# Tuning a nanobody against IscA

The target was the Fe-S cluster assembly iron-binding protein IscA from Pseudonocardiaceae.

Target sequence: MTARRAPEGRTVLDIDETAISAIKELTDAAGVAPRGGLRIARTPDQRFDLSIAARPGGDDEVVTSEDGARVFLEPRAAEVLSEKVLDVRTDDDGRFHFGVYPKL

Starting nanobody, numbered sequentially rather than by an antibody scheme: QWQLVESGGGLVQAGGSLRLSCTASGFTVSSYVMGWYRQTAGNEREWVAFIKTNGGTYYADSVKGRFTISRDNAKNTVYLQMNSLKPEDTAVYYCATIGYLDDDKQSWGQGTPVTVSS

Predicted starting complex, target first:
Amino acid sequence: MTARRAPEGRTVLDIDETAISAIKELTDAAGVAPRGGLRIARTPDQRFDLSIAARPGGDDEVVTSEDGARVFLEPRAAEVLSEKVLDVRTDDDGRFHFGVYPKL
Amino acid sequence: QWQLVESGGGLVQAGGSLRLSCTASGFTVSSYVMGWYRQTAGNEREWVAFIKTNGGTYYADSVKGRFTISRDNAKNTVYLQMNSLKPEDTAVYYCATIGYLDDDKQSWGQGTPVTVSS
């Protein structure tokens, strides 16, 4: 499944190889692969809520990597994360922490 | 608690080279995606280079082929080797982690000024 086209004039979030692997691991562990994904939502206090979801929300933008990892972006999150690359680090406890850097 | 200290800036003639250093305390640089950014007066900070936890490197088009980001994990230090410097590279250079979505620990240093004269 190809990535959903972003609104006019905006580039969709890219997913780095390390983040692809982490999303697949998380969705497999949660039993929602292959259609599930990492959901990213913008909260009212301008933070992010990250969860593993079996399906996108009704208005979510869906970004699918070539290897089938999926990210579901709530509309406000999609706007803030446009032109970014999603990456991940793993802490000493094995927990994934997702971050972004500019695509350019 | 988390600190980043940039150093190595200075005045250099066009065509010259500088090596910037960024030493971290309170966290391990190899566990984070680390970046160099720069800022000219009156403008937003722009990214220059990133080094990922797996060692992969990425560069802005304006510096590709001239700048190299690297790290020395034993010294907990990230470097930016800047070659073939141009007056357009004049800026204050900052080291930082990337922004992580589930925490707000994006640490910035004080910056190190670089001036490239013609």

All structures and all shifts in binding described here were computed, and none was checked by experiment.

## 1. T53V and I98D

The mutant carrying T53V and I98D was predicted to bind far worse than the starting baseline. In the binder's CDR3, Ile98 had rested against target Gly99, Val100 and Tyr101, while Thr53 in CDR2 only grazed target Val88 and Arg89. The mutant could not be placed reliably. Burying a charge against that strand was the likelier problem, although neither change was tried alone.

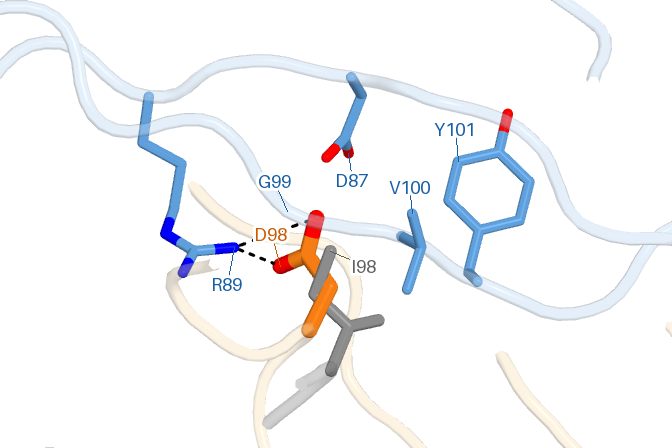
I98D, with the old side chain in gray, the new one in orange and target residues, including Gly99, Val100 and Tyr101, in blue. Dashes in these pictures mark polar contacts in a single prediction; some don't hold up in repeat predictions, and the text doesn't count them.

## 2. D102Y

On its own, D102Y was expected to hurt severely. Asp102 in CDR3 had leaned on target His97 and hydrogen-bonded to it, and with tyrosine no dependable complex emerged. This suggested that the spot suited a short hydrogen-bond acceptor much better than a bulky ring.

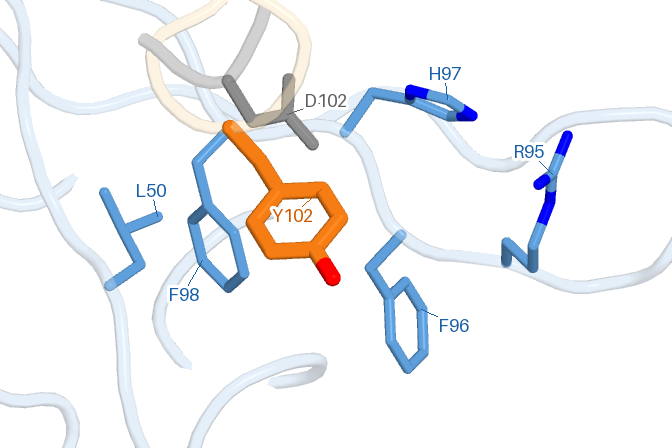
D102Y beside target Phe96, His97 and Phe98.

## 3. Y32F and I98L

Together, Y32F and I98L underperformed in silico. Tyr32 in CDR1 had lain against target Arg89 and hydrogen-bonded to it, and phenylalanine lacked the hydroxyl. Leucine kept binder position 98 hydrophobic but moved its branch point, perhaps spoiling the fit against target Gly99 through Tyr101. The binding mode was too uncertain to check either idea.

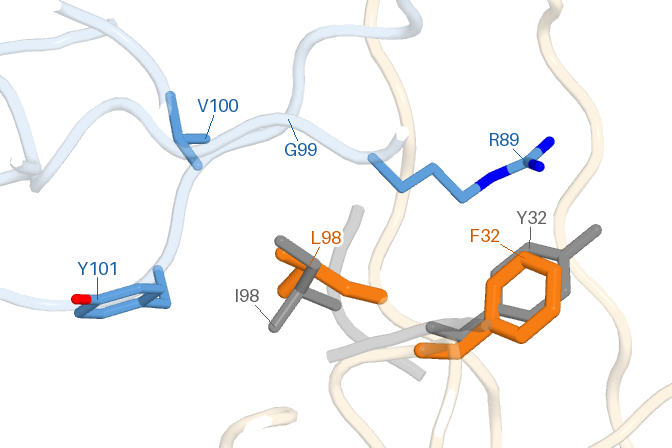
I98L and Y32F with target Arg89, Gly99, Val100 and Tyr101.

## 4. S31E and Y58D

With S31E and Y58D, predicted binding was about the same, and neither change was kept. CDR1 position 31 went from brushing target Arg89 to holding a negative charge near target Asp92. CDR2 position 58 traded faint contact with target Asp16 and Tyr101 for contact with Leu104.

Binder Phe50 also took over from Trp47 at target Leu104, and binder Tyr100 from Leu101 in packing against target Phe98. Gains and losses may simply have cancelled.

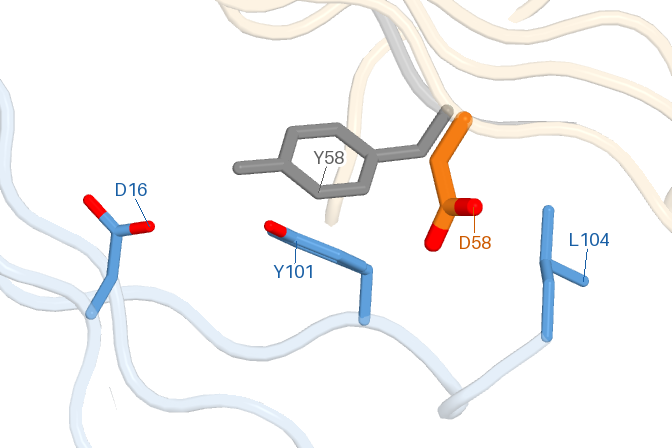
Y58D among target Asp16, Tyr101 and Leu104.

## 5. Y32R and Y100R

Y32R plus Y100R made the nanobody far less likely to bind, by the model. Both tyrosines had touched target Arg89, and Tyr100 in CDR3 had also covered target His97 and Gly99. No trustworthy arrangement was found, plausibly because aromatic surfaces gave way to positive charges next to a target arginine.

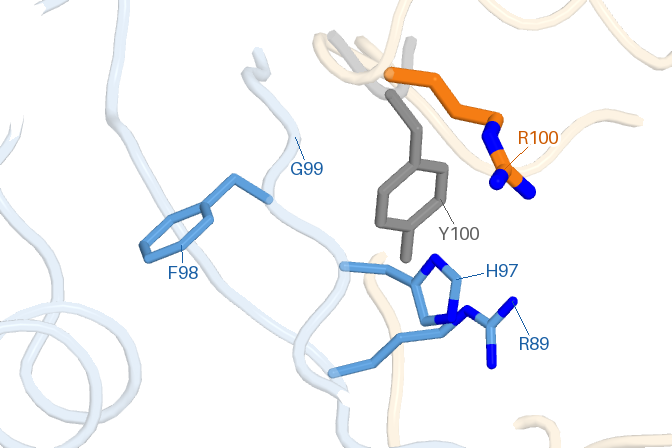
Y100R near target Arg89, His97 and Gly99.

## 6. G99A and Y100A

The G99A and Y100A mutant underperformed heavily in silico. Binder Gly99 had formed a main-chain hydrogen bond with target Val100, which alanine could in principle retain. Removing the Tyr100 ring from target Arg89, His97 and Gly99 therefore looked more costly, but the mutant yielded no reliable structure to confirm it.

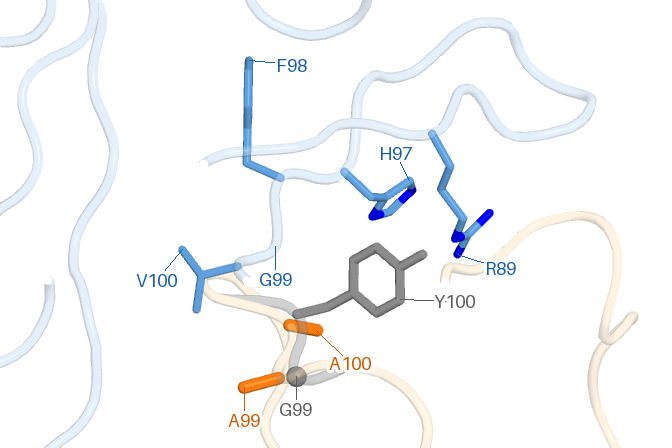
Y100A and G99A opposite target Arg89, His97, Gly99 and Val100.

## 7. F50M and D102Q

Combining F50M with D102Q was predicted to make binding much worse. Phe50 in CDR2 had sat against target Tyr101 and Pro102, and binder Asp102 had engaged target His97. The mutant's placement was unresolved. Methionine gave up a flat ring, while glutamine added length and dropped the charge, so either could have been responsible.

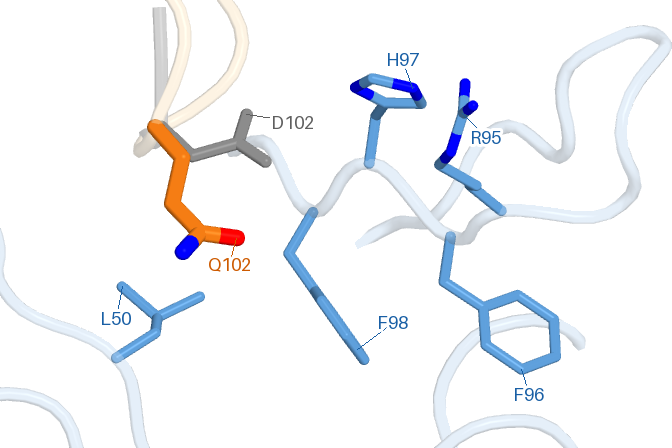
D102Q with target Arg95, Phe96, His97 and Phe98.

## 8. K52N and I98M

K52N and I98M were expected to hurt greatly as a pair. Lys52 in CDR2 had formed salt bridges with target Asp16 and Asp87, which a short, neutral asparagine could not replace. Flexible methionine may also have fitted the target strand less snugly than Ile98. No convincing complex was obtained.

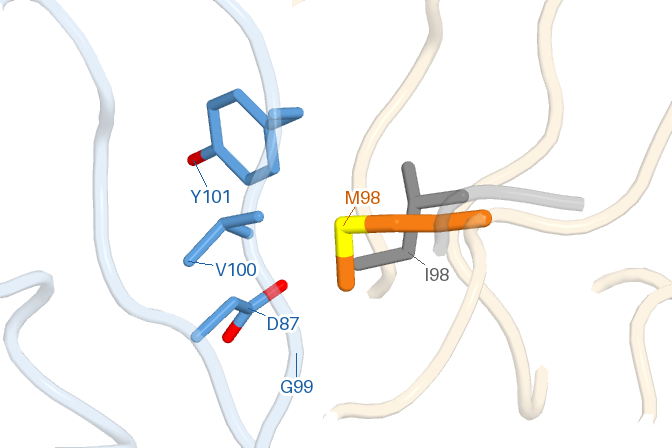
I98M facing target Gly99, Val100 and Tyr101.

## 9. Y32V and K52N

A mutant with Y32V and K52N was, by the model, much less likely to bind. It could not be positioned with any certainty. Valine lacked the reach and hydroxyl that binder Tyr32 had offered target Arg89, and asparagine again removed the charge facing target Asp16 and Asp87. Suspicion fell on K52N, though it was never isolated.

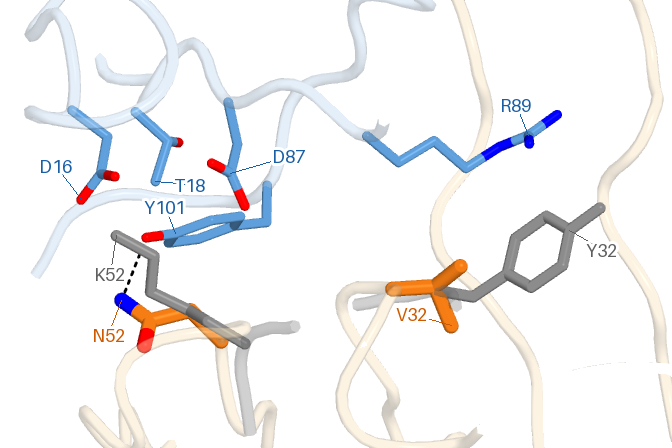
K52N and Y32V alongside target Asp16, Asp87 and Arg89.

## 10. G99Y

The single mutant G99Y was predicted to bind better and became the baseline. Binder Tyr99 preserved glycine's main-chain hydrogen bond to target Val100 and added contact with target Phe48. That aromatic packing apparently outweighed the loss of binder Leu101's packing against target Phe98. The position evidently had room for a side chain, which pointed further to Y100A as the trouble in mutant 6.

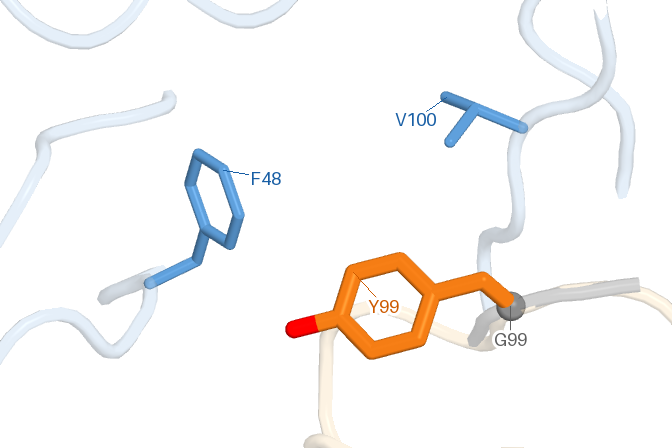
G99Y next to target Phe48 and Val100.

## 11. T53F and Y58D

Adding T53F and Y58D gave a mutant that underperformed the new baseline in silico. Binder Phe53 reached target Arg89, which threonine had only skimmed, while binder position 58 left target Tyr101 for Leu104. Tyr58 lay more firmly against Tyr101 in this baseline, so losing it may have cost more than in mutant 4, but the contacts did not settle the cause.

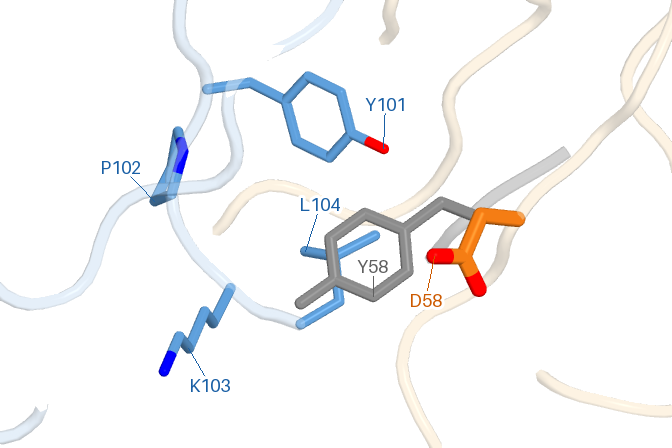
Y58D by target Tyr101, Pro102 and Leu104.

## 12. S31Y and K52Y

For S31Y with K52Y, the prediction was far worse binding. Binder Ser31 had made a backbone hydrogen bond with target Arg89, and Lys52 had paired with target Asp16 and Asp87. No credible bound structure emerged. Losing the lysine's charge was again a reasonable explanation, though crowding by the new rings remained possible.

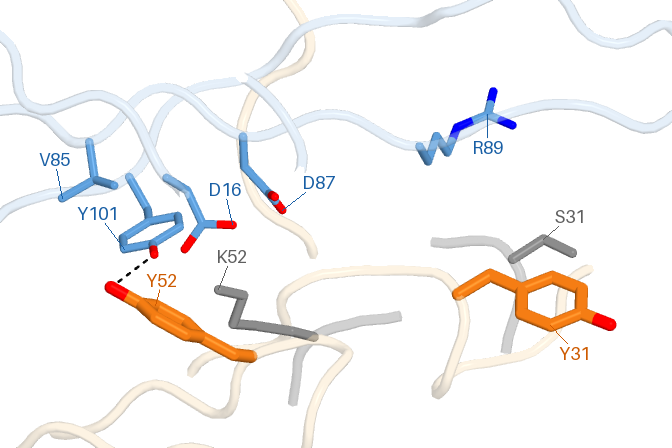
K52Y and S31Y with target Asp16, Asp87 and Arg89.

## 13. Y32D and Y99K

Y32D together with Y99K was expected to hurt. Binder Asp32 replaced tyrosine's contacts at target Arg89 with a salt bridge, and framework Trp2 also met that arginine. However, binder Lys99 lost target Phe48 while keeping the main-chain bond to Val100. Binder Phe50 also slipped off target Pro102, and binder Leu101 off target Ile40. The lost packing probably outweighed the new charge pair.

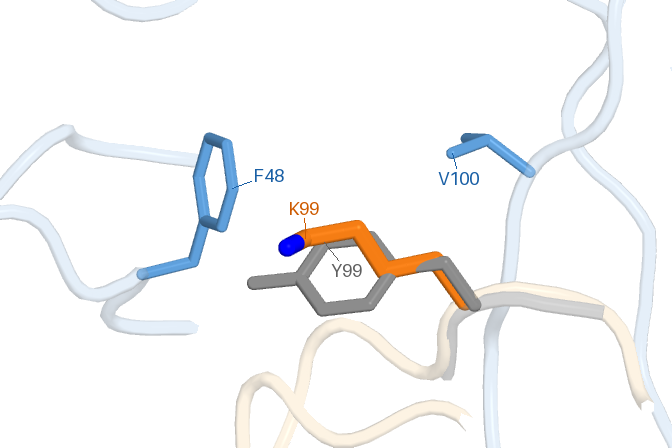
Y99K beside target Phe48 and Val100.

## 14. Y32F and Y59R

Y32F and Y59R performed on a par with the baseline in silico and were not carried forward. Binder Phe32 stayed against target Arg89 without the hydrogen bond, and CDR2 position 59 hardly reached target Leu104 with either side chain. The hydroxyl thus seemed dispensable, making I98L the stronger suspect in mutant 3.

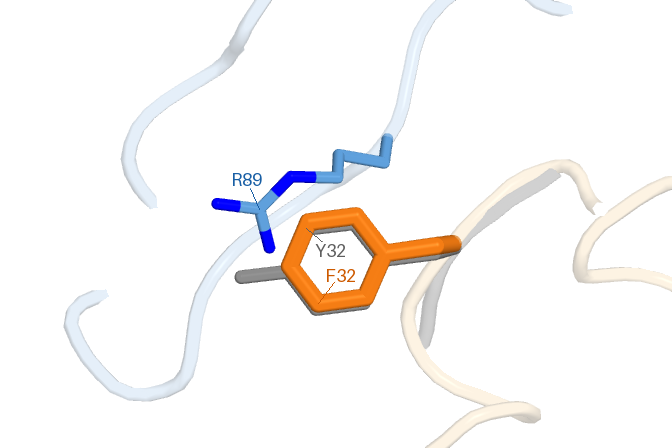
Y32F and target Arg89.

## 15. Y58R and D103E

With Y58R and D103E, the nanobody was more likely to bind, by the model, and both changes entered the baseline. Binder Arg58 kept tyrosine's contact with target Tyr101 and added a hydrogen bond to it. In CDR3, Asp103 had lacked a steady partner, whereas the longer Glu103 formed a salt bridge with target Arg89. Either change, or both, could have supplied the gain.

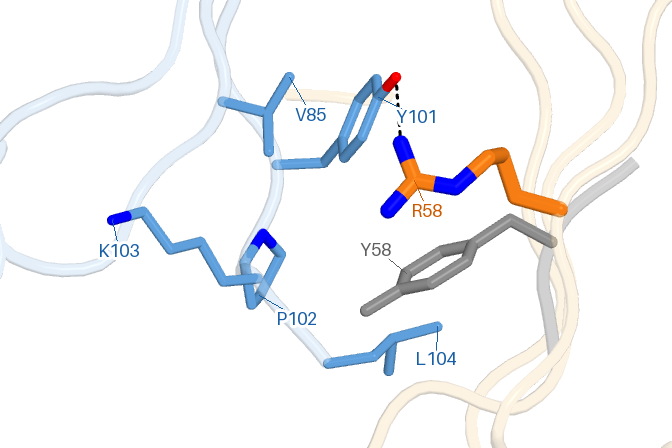
Y58R near target Tyr101, Pro102 and Leu104.

## 16. Y32E and F50W

The Y32E and F50W mutant outperformed the baseline in silico and replaced it. Binder Glu32 exchanged tyrosine's contacts for a salt bridge to target Arg89, where binder Trp2 joined it. Binder Trp50 held on to target Tyr101 but not Pro102.

Elsewhere, binder Asp102 gained a hydrogen bond to the backbone of target Phe98. Binder Arg58 lost its hydrogen bond to target Tyr101, and binder Ile98 and Tyr99 lost packing against target Val100. Charge pairing and a broader ring were both plausible contributors. Unlike mutant 13, this one placed an acid at position 32 while retaining Tyr99.

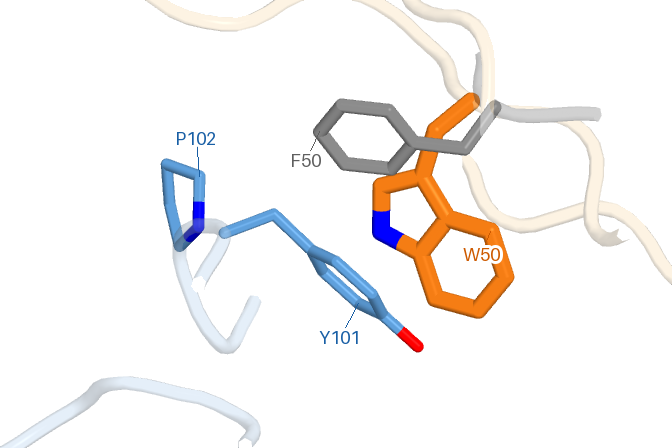
F50W with target Tyr101 and Pro102.

## 17. E103D and D104G

E103D combined with D104G was predicted to bind worse, so the baseline stood. Shortening binder Glu103 exchanged its salt bridge to target Arg89 and contact with His97 for a backbone hydrogen bond with target Arg47. Binder Gly104 scarcely reached Arg47, where aspartate had rested.

Binder Tyr99 regained packing against target Val100, but binder Tyr100 lost target Gly99, Leu101 lost target Leu81, and Asp102 lost its bond to target Phe98. Trimming these side chains seemed to loosen much of CDR3.

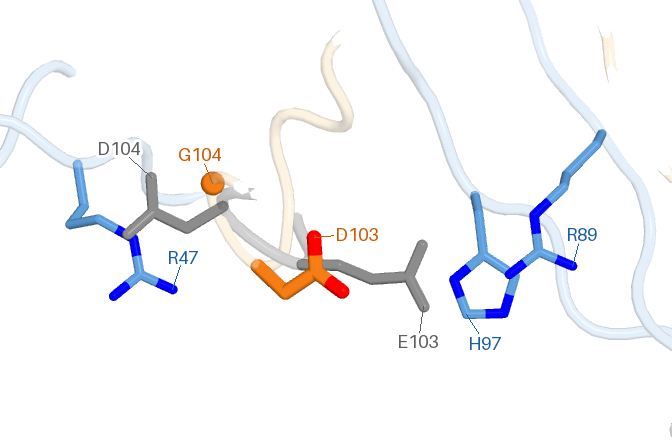
E103D and D104G among target Arg47, Arg89 and His97.

## The final design

The best design was mutant 16, carrying Y32E, F50W, Y58R, G99Y and D103E. It was predicted to bind far better than the start, with moderate confidence in the modelled interface.

Final sequence: QWQLVESGGGLVQAGGSLRLSCTASGFTVSSEVMGWYRQTAGNEREWVAWIKTNGGTRYADSVKGRFTISRDNAKNTVYLQMNSLKPEDTAVYYCATIYYLDEDKQSWGQGTPVTVSS

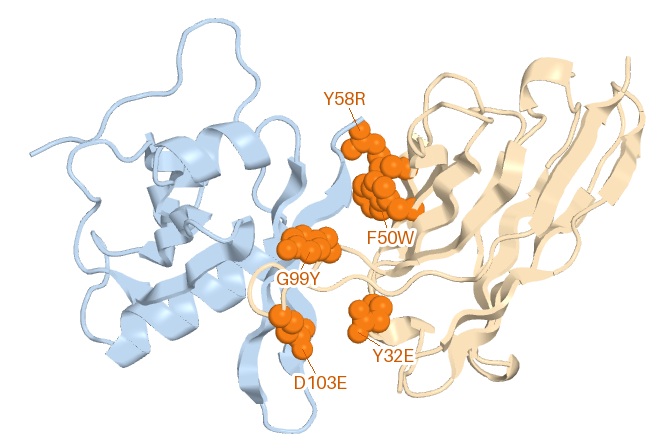
The whole final complex, with the target in pale blue, the binder in pale orange and side chains that differ from the start as orange spheres.

## What the predictions favored

The predictions favored a CDR3 lying along the target strand from His97 to Tyr101, with binder Tyr99 and Leu101 making main-chain bonds to target Val100 and Phe98. The preferred binder side chains were isoleucine at 98, aromatic rings at 99 and 100, and aspartate at 102. Binder Leu101, never varied, sat among target Ile40, Phe48, Leu50, Leu81 and Val100. Only G99Y and D102Y were tried alone, so the other preferences were less certain.

Around that core, complementary charges were favored: glutamates at binder 32 and 103 for target Arg89, and lysine at 52 for target Asp16. Binder position 50 suited an aromatic ring against target Tyr101. Framework Trp47 covered target Pro102 and Leu104, and binder Arg58 also ended up against Leu104.

The changes to avoid, going by the model, were replacing binder Lys52, Ile98 or Asp102, stripping the rings from binder positions 50, 99 or 100, and putting positive charge beside target Arg89.